# Fitting an antibody to an ASCH/PUA domain

How can an antibody grip a surface where charges, small hydrophobic side chains and exposed backbone lie side by side? That is the problem posed by this site on an ASCH/PUA domain-containing protein from Bacillales. All structures and outcomes here are computed, not measured, and real binding may differ.

Target: MSNQKHELKILPEYFQAVWDRTKTFEIRKNDRSFSVGDTLVLKEWTASEGYTGSAIVLNVTYLFDDLAFLKEGYVILGLSDYISREGLGDEN

Starting antibody Fv: VH: QVQLKESGPGLVAPSQSLSITCTVSGFSLTSYKVHWVRQPPGKGLEWLGVIWLRGKKYYNSALMSRLSINRDNSKSQVFLKLNSLQTDDTAIYYCARGSGDVPIFFAYWGQGTLVTVSA VL: DIQMTQSPASLSASVGETVTITCRASENIRQNLAWYQHKQGKSPQLLVYNAVWLAEGVPSRFSGSGSGTQFSLKINSLQPEDFGSYYCQHSEDGTTTFGGGTKLEIK

Predicted structure:
């Protein structure tokens, strides 16, 4: 099993959904050679202001790459529950 | 190469203010949080506070009435100020940063600077 | 506020022995915990993050374990360079807490 670590940008809407566990997957261009067991560091980011400093760390639990259903070069990554995370959203 | 270096006054009298500068290189302060940590002689590590990428600050609640953190992004400097010094503020003061794959924990540390608070 | 209780406060051991240092969190922190080594005259060094993962360059004789509220740092086959102080750390929502530390001395 691979255990590579990948830093990925994620927009605030999707970051919050992963944080809340309403989104348990990511769709990504497979430019990183993702594998089950890899670690994702999802770093909240916007095009206008860059990184916010918030992050979620979790594992890839499943990889789906069937071209019958996906645009060439893309994969769906199933996500574990978070291992660790840090954000500002709960500070109010 | 990521580096952090603390610069402080060495010796300061009680009731006065402490100012320490953390000068960073190899990264932008707009891309990483910078934390402050101290260690009093014979005691453990004590977290003081943090300044986030966009300037938001959090402080140790026990010290927040006396503590402020500021920065100058163009000079790559983070500043720690601690007012109304007491002798138990004597400590080695460190600044620290996470890394890309260890964003929550402190992968990089400065060498530390000793500040002694004594009459 | 989450409190980190570290034990023992001090520990004497011989080179070649195996030691275990523990850290307990006052509430469930999952794996949001790190371990540091701090030798006199040097900066702290990250050993273990996310409770169980070795930091880059750390010898494999170090291992972390635990989740939730109970955590351990194990050092197999102690070497002379392993003597010093060890700290656990929890960080969440902009704040950070260290354990009280463990001083590891040569017997």
């Amino acid at each position: 099993m691979s255990n590579q670590k990948h830093e990925l940008k994620i927009l605030p809407e999707y970051f919050q959904a992963v944080w809340d566990r309403t989104k348990t997957f990511e769709i990504r261009k497979n430019d990183r050679s993702f594998s089950v067991g890899d670690t994702l560091v999802l770093k909240e980011w916007t095009a206008s202001e860059g990184y916010t400093g918030s992050a979620i760390v979790l594992n890839v639990t499943y990889l789906f790459d069937d071209l019958a259903f996906l645009k060439e070069g893309y994969v769906i990554l199933g996500l574990s529950d978070y291992i660790s995370r840090e954000g500002l959203g709960d500070e109010n | 190469q990521v580096q952090l270096k603390e610069s402080g006054p060495g010796l300061v009298a009680p009731s006065q203010s402490l100012s320490i500068t953390c000068t960073v290189s190899g990264f932008s302060l707009t891309s990483y949080k910078v934390h402050w940590v101290r260690q009093p002689p014979g005691k453990g590590l004590e977290w003081l506070g943090v300044i986030w990428l966009r300037g938001k600050k959090y402080y140790n609640s026990a010290l927040m009435s006396r503590l402020s953190i500021n920065r100058d992004n163009s000079k790559s400097q983070v500043f720690l100020k601690l007012n109304s010094l007491q002798t138990d503020d004597t400590a080695i003061y460190y600044c620290a940063r996470g890394s890309g794959d260890v964003p929550i924990f402190f992968a990089y540390w400065g060498q530390g600077t000793l500040v002694t608070v004594s009459a | 506020d989450i409190q980190m209780t570290q034990s023992p406060a001090s520990l004497s051991a011989s080179v070649g022995e195996t030691v275990t240092i523990t850290c307990r969190a006052s509430e469930n922190i999952r794996q949001n915990l790190a371990w540091y080594q701090h030798k006199q005259g040097k900066s702290p060094q990250l050993l273990v993050y996310n409770a169980v993962w070795l930091a880059e360059g750390v010898p494999s004789r170090f291992s972390g374990s635990g989740s939730g509220t109970q955590f351990s740092l194990k050092i197999n086959s102690l070497q002379p360079e392993d003597f010093g102080s060890y700290y656990c750390q929890h960080s969440e929502d902009g704040t950070t807490t260290f354990g009280g530390g463990t001083k590891l001395e040569i017997k």

Numbering runs sequentially along each chain. Antibody residues are marked heavy-chain or light-chain; all others are the target's.

## Light-chain N32Y and D93Y

Q: Light-chain Asn32 rests on Ser84; light-chain Asp93 grazes Trp19, Glu86 and Gly87. Should these swaps leave binding intact or change it?

A: Change it, much for the worse, the prediction says. No reliable pose emerges; the tyrosines may crowd the interface. The start remains the incumbent.

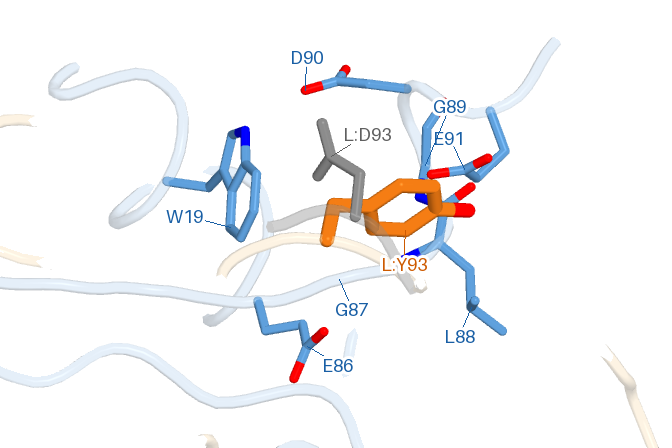
Light-chain D93Y overlaid on the earlier pose near Trp19 and Glu86–Glu91, with the old side chain gray, the new orange and the target blue. Dashes in these pictures mark polar contacts in a single prediction; the description keeps to bonds found in a majority of the models.

## Heavy-chain R54I and P103M, light-chain N32Y and N50L

Q: Heavy-chain Arg54 pairs with Glu49, heavy-chain Pro103 covers Val41 and Ala55, and both light-chain asparagines meet Ser84. Does this candidate retain, exceed or fall short of the incumbent's binding?

A: It is predicted to fall far short, with no dependable pose. Removing several polar groups may be responsible.

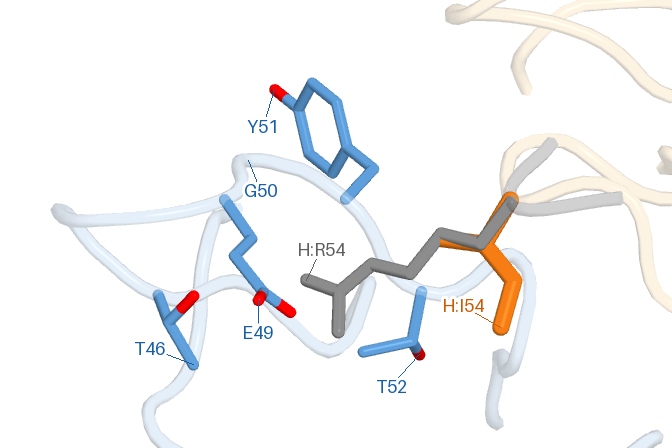
Heavy-chain R54I overlaid on the earlier pose beside Thr46 and Glu49–Thr52.

## Heavy-chain G100S, light-chain S91N

Q: Heavy-chain Gly100 skims Glu7, Val41 and Lys43; light-chain Ser91 hydrogen-bonds to Glu86. What is the verdict?

A: Favourable; predicted binding rises, and both swaps stay. Heavy-chain Ser100 hydrogen-bonds to Glu7 and Lys43, probably outweighing the lost Glu86 bond. A hydroxyl both donates and accepts, suiting these opposite charges.

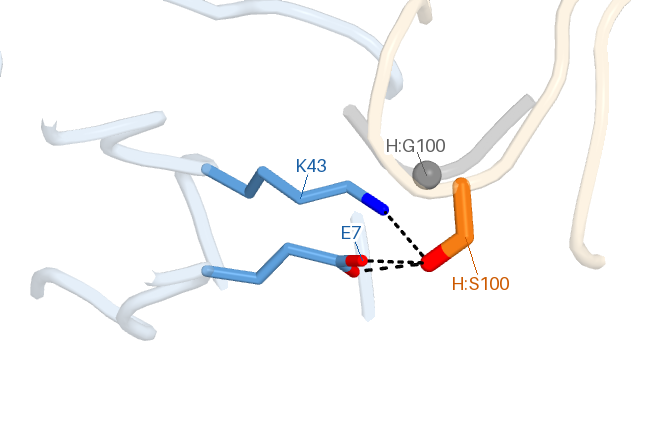
Heavy-chain G100S with Glu7 and Lys43.

## Light-chain Q31R and T95I

Q: Light-chain Gln31 meets Ile83 through packing and a backbone bond; light-chain Thr95 has no steady partner. Would the swaps help or hurt?

A: Hurt, in the model. The Ile83 contacts persist, but heavy-chain Ser100 loses its side-chain bonds, suggesting an indirect effect.

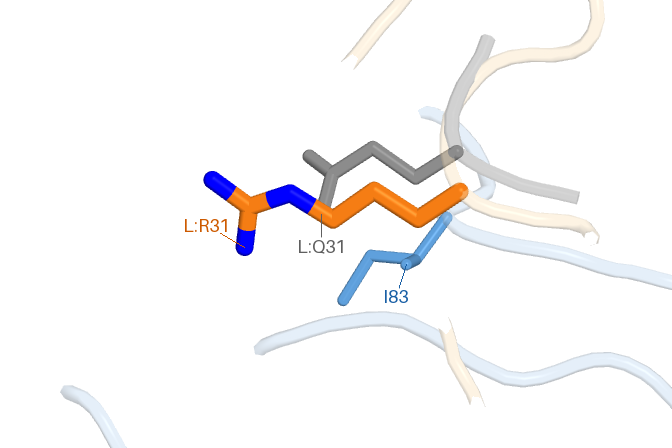
Light-chain Q31R beside Ile83.

## Heavy-chain K56R and P103L, light-chain W53L and G94A

Q: Heavy-chain Lys56 grazes Leu88, heavy-chain Pro103 covers Val41 and Ala55, light-chain Trp53 touches Asn3, and light-chain Gly94 lacks a steady partner. Does binding strengthen?

A: No, predicted binding weakens sharply. Heavy-chain Arg56 pairs with Glu91, but lost packing against Val41 and Asn3 and a lost Lys43 bond may cost more.

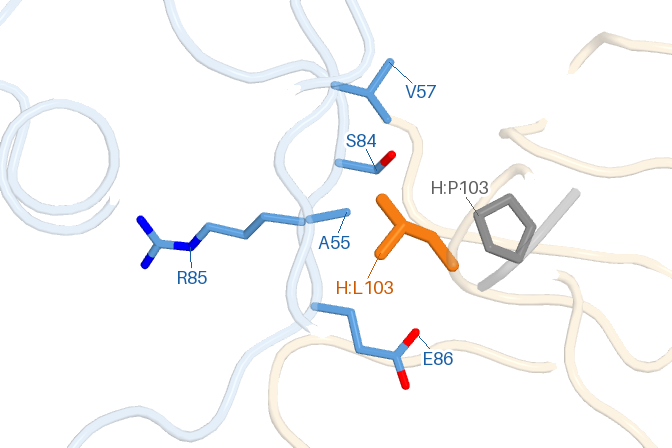
Heavy-chain P103L near Ala55, Val57 and Ser84–Glu86, with the old binder overlaid on the new pose.

## Light-chain R30L and N50F

Q: Light-chain Arg30 engages Asp81 and Tyr82; light-chain Asn50 hydrogen-bonds to Ser84. Should I expect binding to hold or change?

A: Expect a large change for the worse. The candidate finds no convincing pose, perhaps because hydrophobic side chains cannot replace those polar contacts.

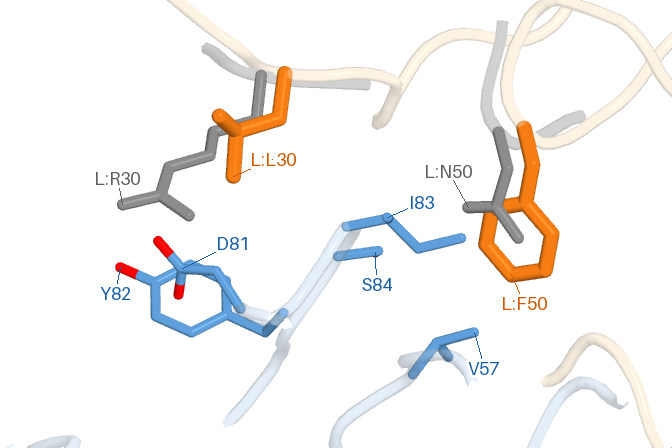
Light-chain R30L and N50F with Val57 and Asp81–Ser84.

## Heavy-chain W52T and P103L

Q: Heavy-chain Trp52 spans Gly53 and Glu86–Leu88; heavy-chain Pro103 covers Val41 and Ala55. Does binding match, exceed or trail the incumbent's?

A: Modelled binding trails far behind. Threonine keeps only Leu88, and leucine merely brushes Val57 and Ser84, so lost packing is the likely cause.

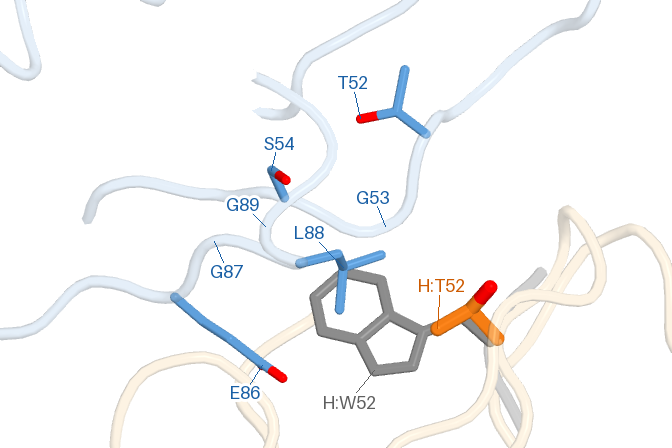
Heavy-chain W52T between Thr52–Ser54 and Glu86–Gly89.

## Heavy-chain L53Y, light-chain N50F

Q: Heavy-chain Leu53 lies along Tyr51–Gly53; light-chain Asn50 meets Ile83 and Ser84. What verdict do the swaps earn?

A: Unfavourable; predicted binding drops. Phenylalanine reaches Val57 but gives up the Ser84 hydrogen bond, while tyrosine loses Gly53. Either loss could matter.

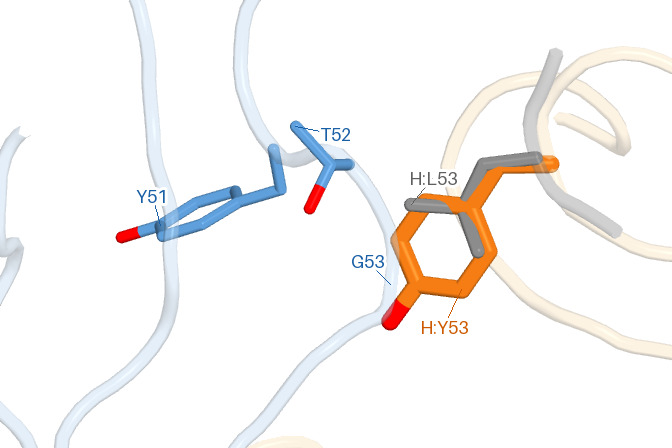
Heavy-chain L53Y against Tyr51, Thr52 and Gly53.

## Heavy-chain P103F and I104T

Q: In CDR-H3, heavy-chain Pro103 covers Val41 and Ala55, and heavy-chain Ile104 lines Ser84–Glu86. Would replacing them help or hurt?

A: Neither, really, by prediction, so the incumbent stays. Phenylalanine contacts Val41 and Val57 and threonine hydrogen-bonds to Glu86, possibly offsetting bonds lost by heavy-chain Ser100.

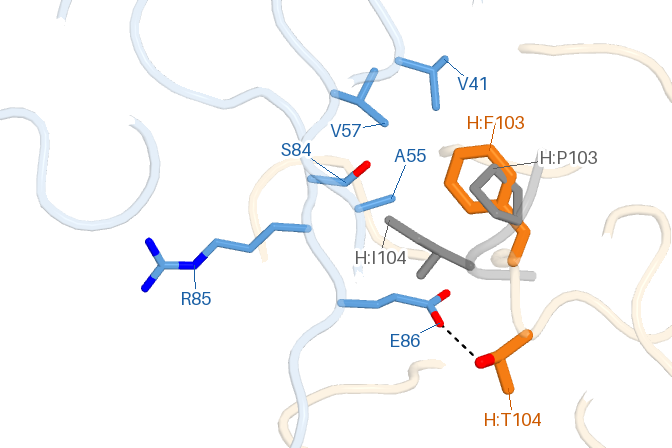
Heavy-chain P103F and I104T with Val41, Ala55, Val57 and Ser84–Glu86.

## Heavy-chain I104V, light-chain D93E

Q: Heavy-chain Ile104 lines Ser84–Glu86; light-chain Asp93 has no lasting contact. Do these swaps strengthen binding?

A: No, computed binding weakens greatly. Valine loses Ser84, glutamate only grazes Gly87, and CDR-H3 loses bonds to Lys5 and Lys43, suggesting that the loop shifts.

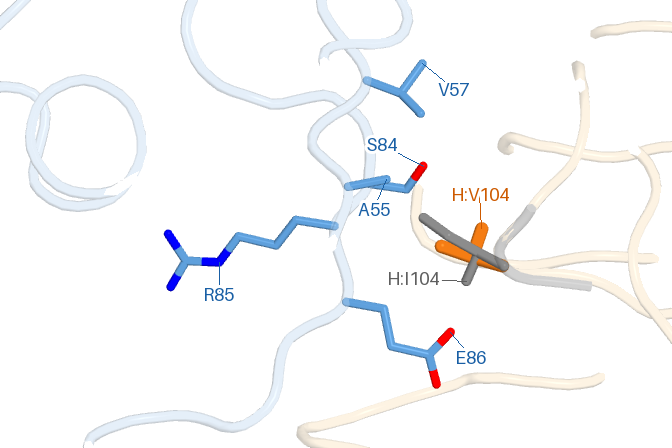
Heavy-chain I104V near Ala55, Val57 and Ser84–Glu86.

## Heavy-chain I104Y, light-chain N91L

Q: Heavy-chain Ile104 lines Ser84–Glu86; light-chain Asn91 brushes Glu86. Should binding stay intact or change?

A: Predicted binding becomes much worse. Tyrosine adds hydrogen bonds to Ser84, but its bulk may displace CDR-H3, which loses contacts with Lys5, Glu7 and Lys43.

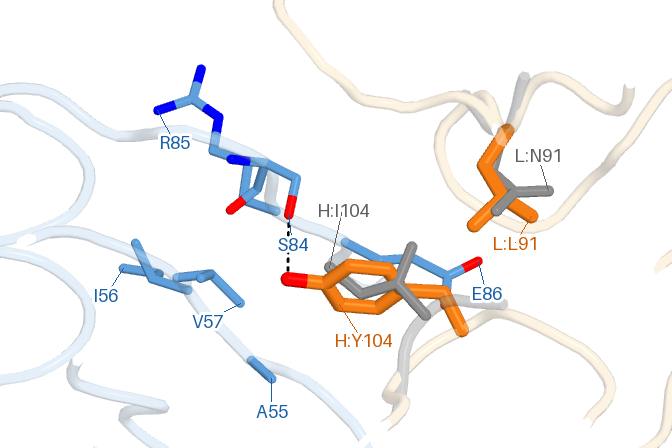
Heavy-chain I104Y and light-chain N91L with Ala55–Val57 and Ser84–Glu86.

## Heavy-chain D101S, light-chain Q31R, N32S and W53F

Q: Heavy-chain Asp101 pairs with Lys5 but sits near Glu7. The light-chain residues touch Ile83, Ser84–Arg85 and Asn3, respectively. Does binding match, exceed or fall short of the incumbent's?

A: It is predicted to exceed it, and all four swaps stay. Heavy-chain Ser101 keeps the backbone bond to Glu7 without charge repulsion, and light-chain Phe53 leans on Lys5. Both plausibly contribute, though neither is tested alone.

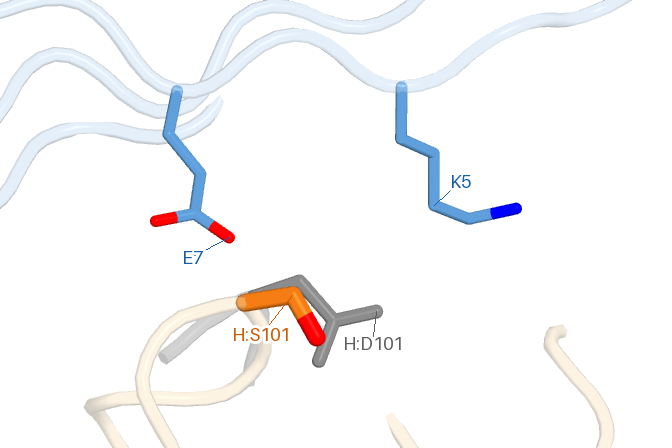
Heavy-chain D101S beside Lys5 and Glu7.

## Light-chain R30E and S32T

Q: Light-chain Arg30 bonds to Tyr82 near Arg21; light-chain Ser32 rests on Ser84. What is the verdict here?

A: Strongly unfavourable in the model, with no trustworthy pose. Glutamate may repel Asp81, and threonine's branch may crowd Ser84.

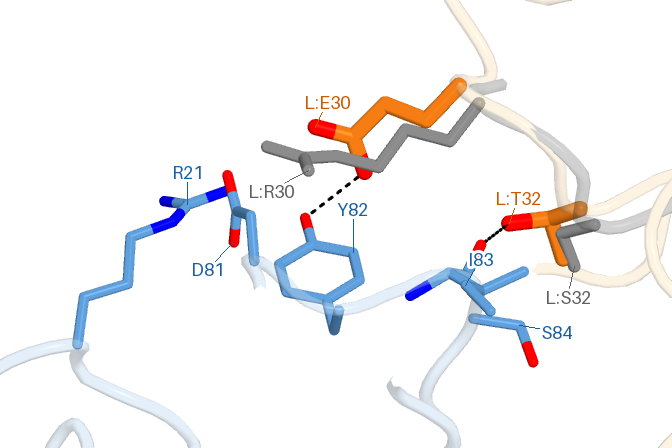
Light-chain R30E and S32T with Arg21 and Asp81–Ser84.

## Heavy-chain W52N, light-chain G94Y

Q: Heavy-chain Trp52 spans Gly53 and Glu86–Leu88; light-chain Gly94 skims Glu86. Would this pair help or hurt?

A: Hurt badly, by prediction. Asparagine bonds to Leu88's backbone and tyrosine to Gly87's, but CDR-H2 loses packing against Glu49, Tyr51 and Thr52. The tryptophan may seat that loop.

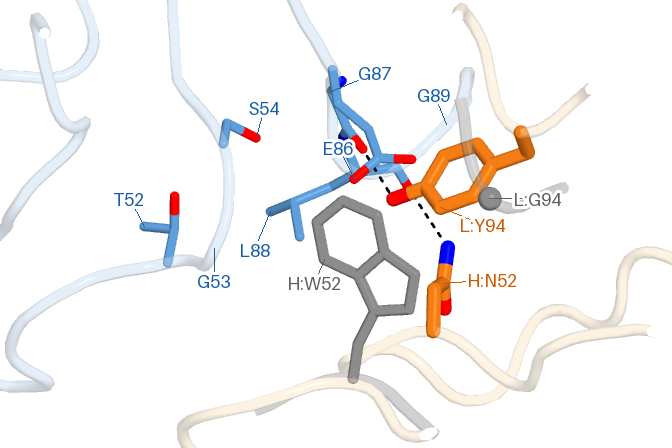
Heavy-chain W52N and light-chain G94Y with Thr52–Ser54 and Glu86–Gly89.

## Heavy-chain K33R and S100D

Q: Heavy-chain Lys33 pairs with Glu86; heavy-chain Ser100 bridges Glu7 and Lys43. Does this candidate bind more strongly?

A: No, predicted binding is far weaker. Arginine keeps the salt bridge, but aspartate retains only the backbone bond to Lys43 and probably repels Glu7.

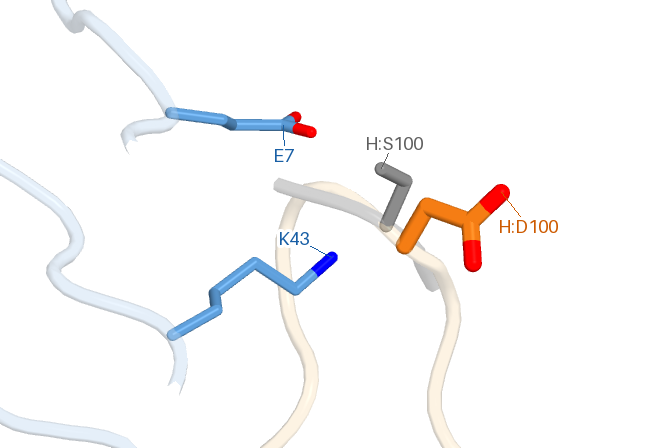
Heavy-chain S100D with Glu7 and Lys43.

## Heavy-chain S31D, light-chain D93N

Q: Heavy-chain Ser31 has no steady partner; light-chain Asp93 now bonds to Gly87's backbone. Should I expect binding to hold or change?

A: Expect a change for the better; both swaps stay. Heavy-chain Asp31 also lacks a partner, and light-chain Asn93 only brushes Trp19 and Gly87, so contacts do not explain the gain.

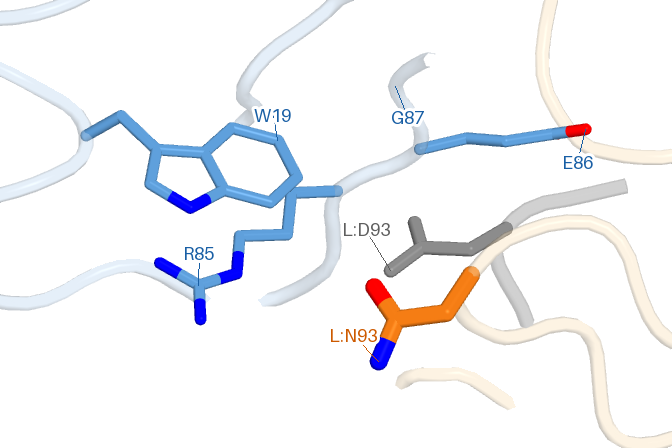
Light-chain D93N near Trp19 and Arg85–Gly87.

## Heavy-chain S100I, light-chain R30K

Q: Heavy-chain Ser100 bridges Glu7 and Lys43; light-chain Arg30 engages Asp81 and Tyr82. Does binding match, exceed or trail the incumbent's?

A: Computed binding trails by far. Isoleucine merely touches Glu7, and lysine keeps the Asp81 salt bridge without bonding to Tyr82. The missing hydrogen bonds probably account for this.

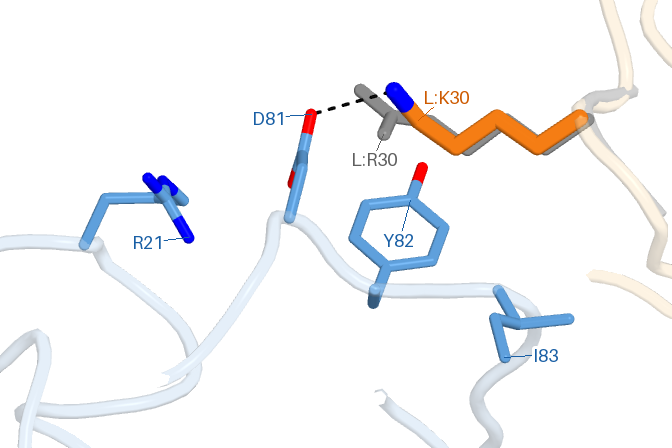
Light-chain R30K with Arg21 and Asp81–Ile83.

## Heavy-chain L53N and S101G, light-chain S32N and N91S

Q: Heavy-chain Leu53 lines Tyr51–Gly53, heavy-chain Ser101 bonds to Glu7, light-chain Ser32 touches Ser84, and light-chain Asn91 bonds to Glu86. What verdict follows?

A: Unfavourable; predicted binding drops steeply. New bonds reach Tyr51, Lys5 and Arg85, but heavy-chain Asn53 leaves Gly53 and light-chain Phe53 leaves Lys5. The added bonds may not repay that lost packing.

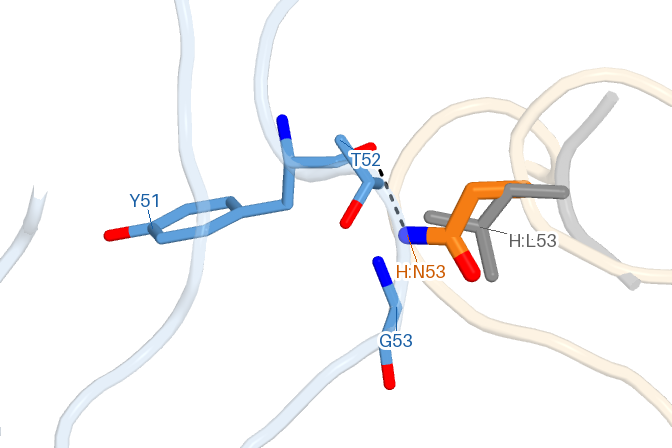
Heavy-chain L53N against Tyr51, Thr52 and Gly53.

## What this target wants

The best design carries heavy-chain S31D, G100S and D101S with light-chain Q31R, N32S, W53F, S91N and D93N. It is predicted to bind far better than the start, through a confidently modelled interface.

Final Fv: VH: QVQLKESGPGLVAPSQSLSITCTVSGFSLTDYKVHWVRQPPGKGLEWLGVIWLRGKKYYNSALMSRLSINRDNSKSQVFLKLNSLQTDDTAIYYCARGSSSVPIFFAYWGQGTLVTVSA VL: DIQMTQSPASLSASVGETVTITCRASENIRRSLAWYQHKQGKSPQLLVYNAVFLAEGVPSRFSGSGSGTQFSLKINSLQPEDFGSYYCQHNENGTTTFGGGTKLEIK

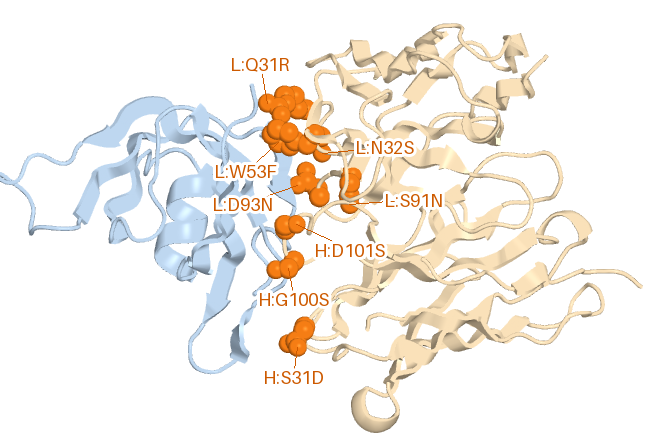
The final complex, with the target pale blue, the binder pale orange and side chains changed from the start as orange spheres.

Because swaps come in groups, individual preferences are inferences. The predictions favour small, neutral hydroxyls near Glu7: heavy-chain Ser100 to bridge to Lys43, and heavy-chain Ser101 to avoid repulsion. They favour broad packing from heavy-chain Trp52 and heavy-chain Leu53 around Gly53, with heavy-chain Arg54 bonding to nearby backbone. Asp81 and Tyr82 suit light-chain Arg30, while Glu86 pairs with heavy-chain Lys33 and light-chain Asn91.

Around Ser84, they favour compact polar residues, light-chain Ser32 and light-chain Asn50. Heavy-chain Pro103 and heavy-chain Ile104 pack against the strands, although a phenylalanine–threonine pair does about as well. The predictions discourage acids near Glu7 or Asp81, bulk at light-chain position 32, and small replacements for heavy-chain Trp52.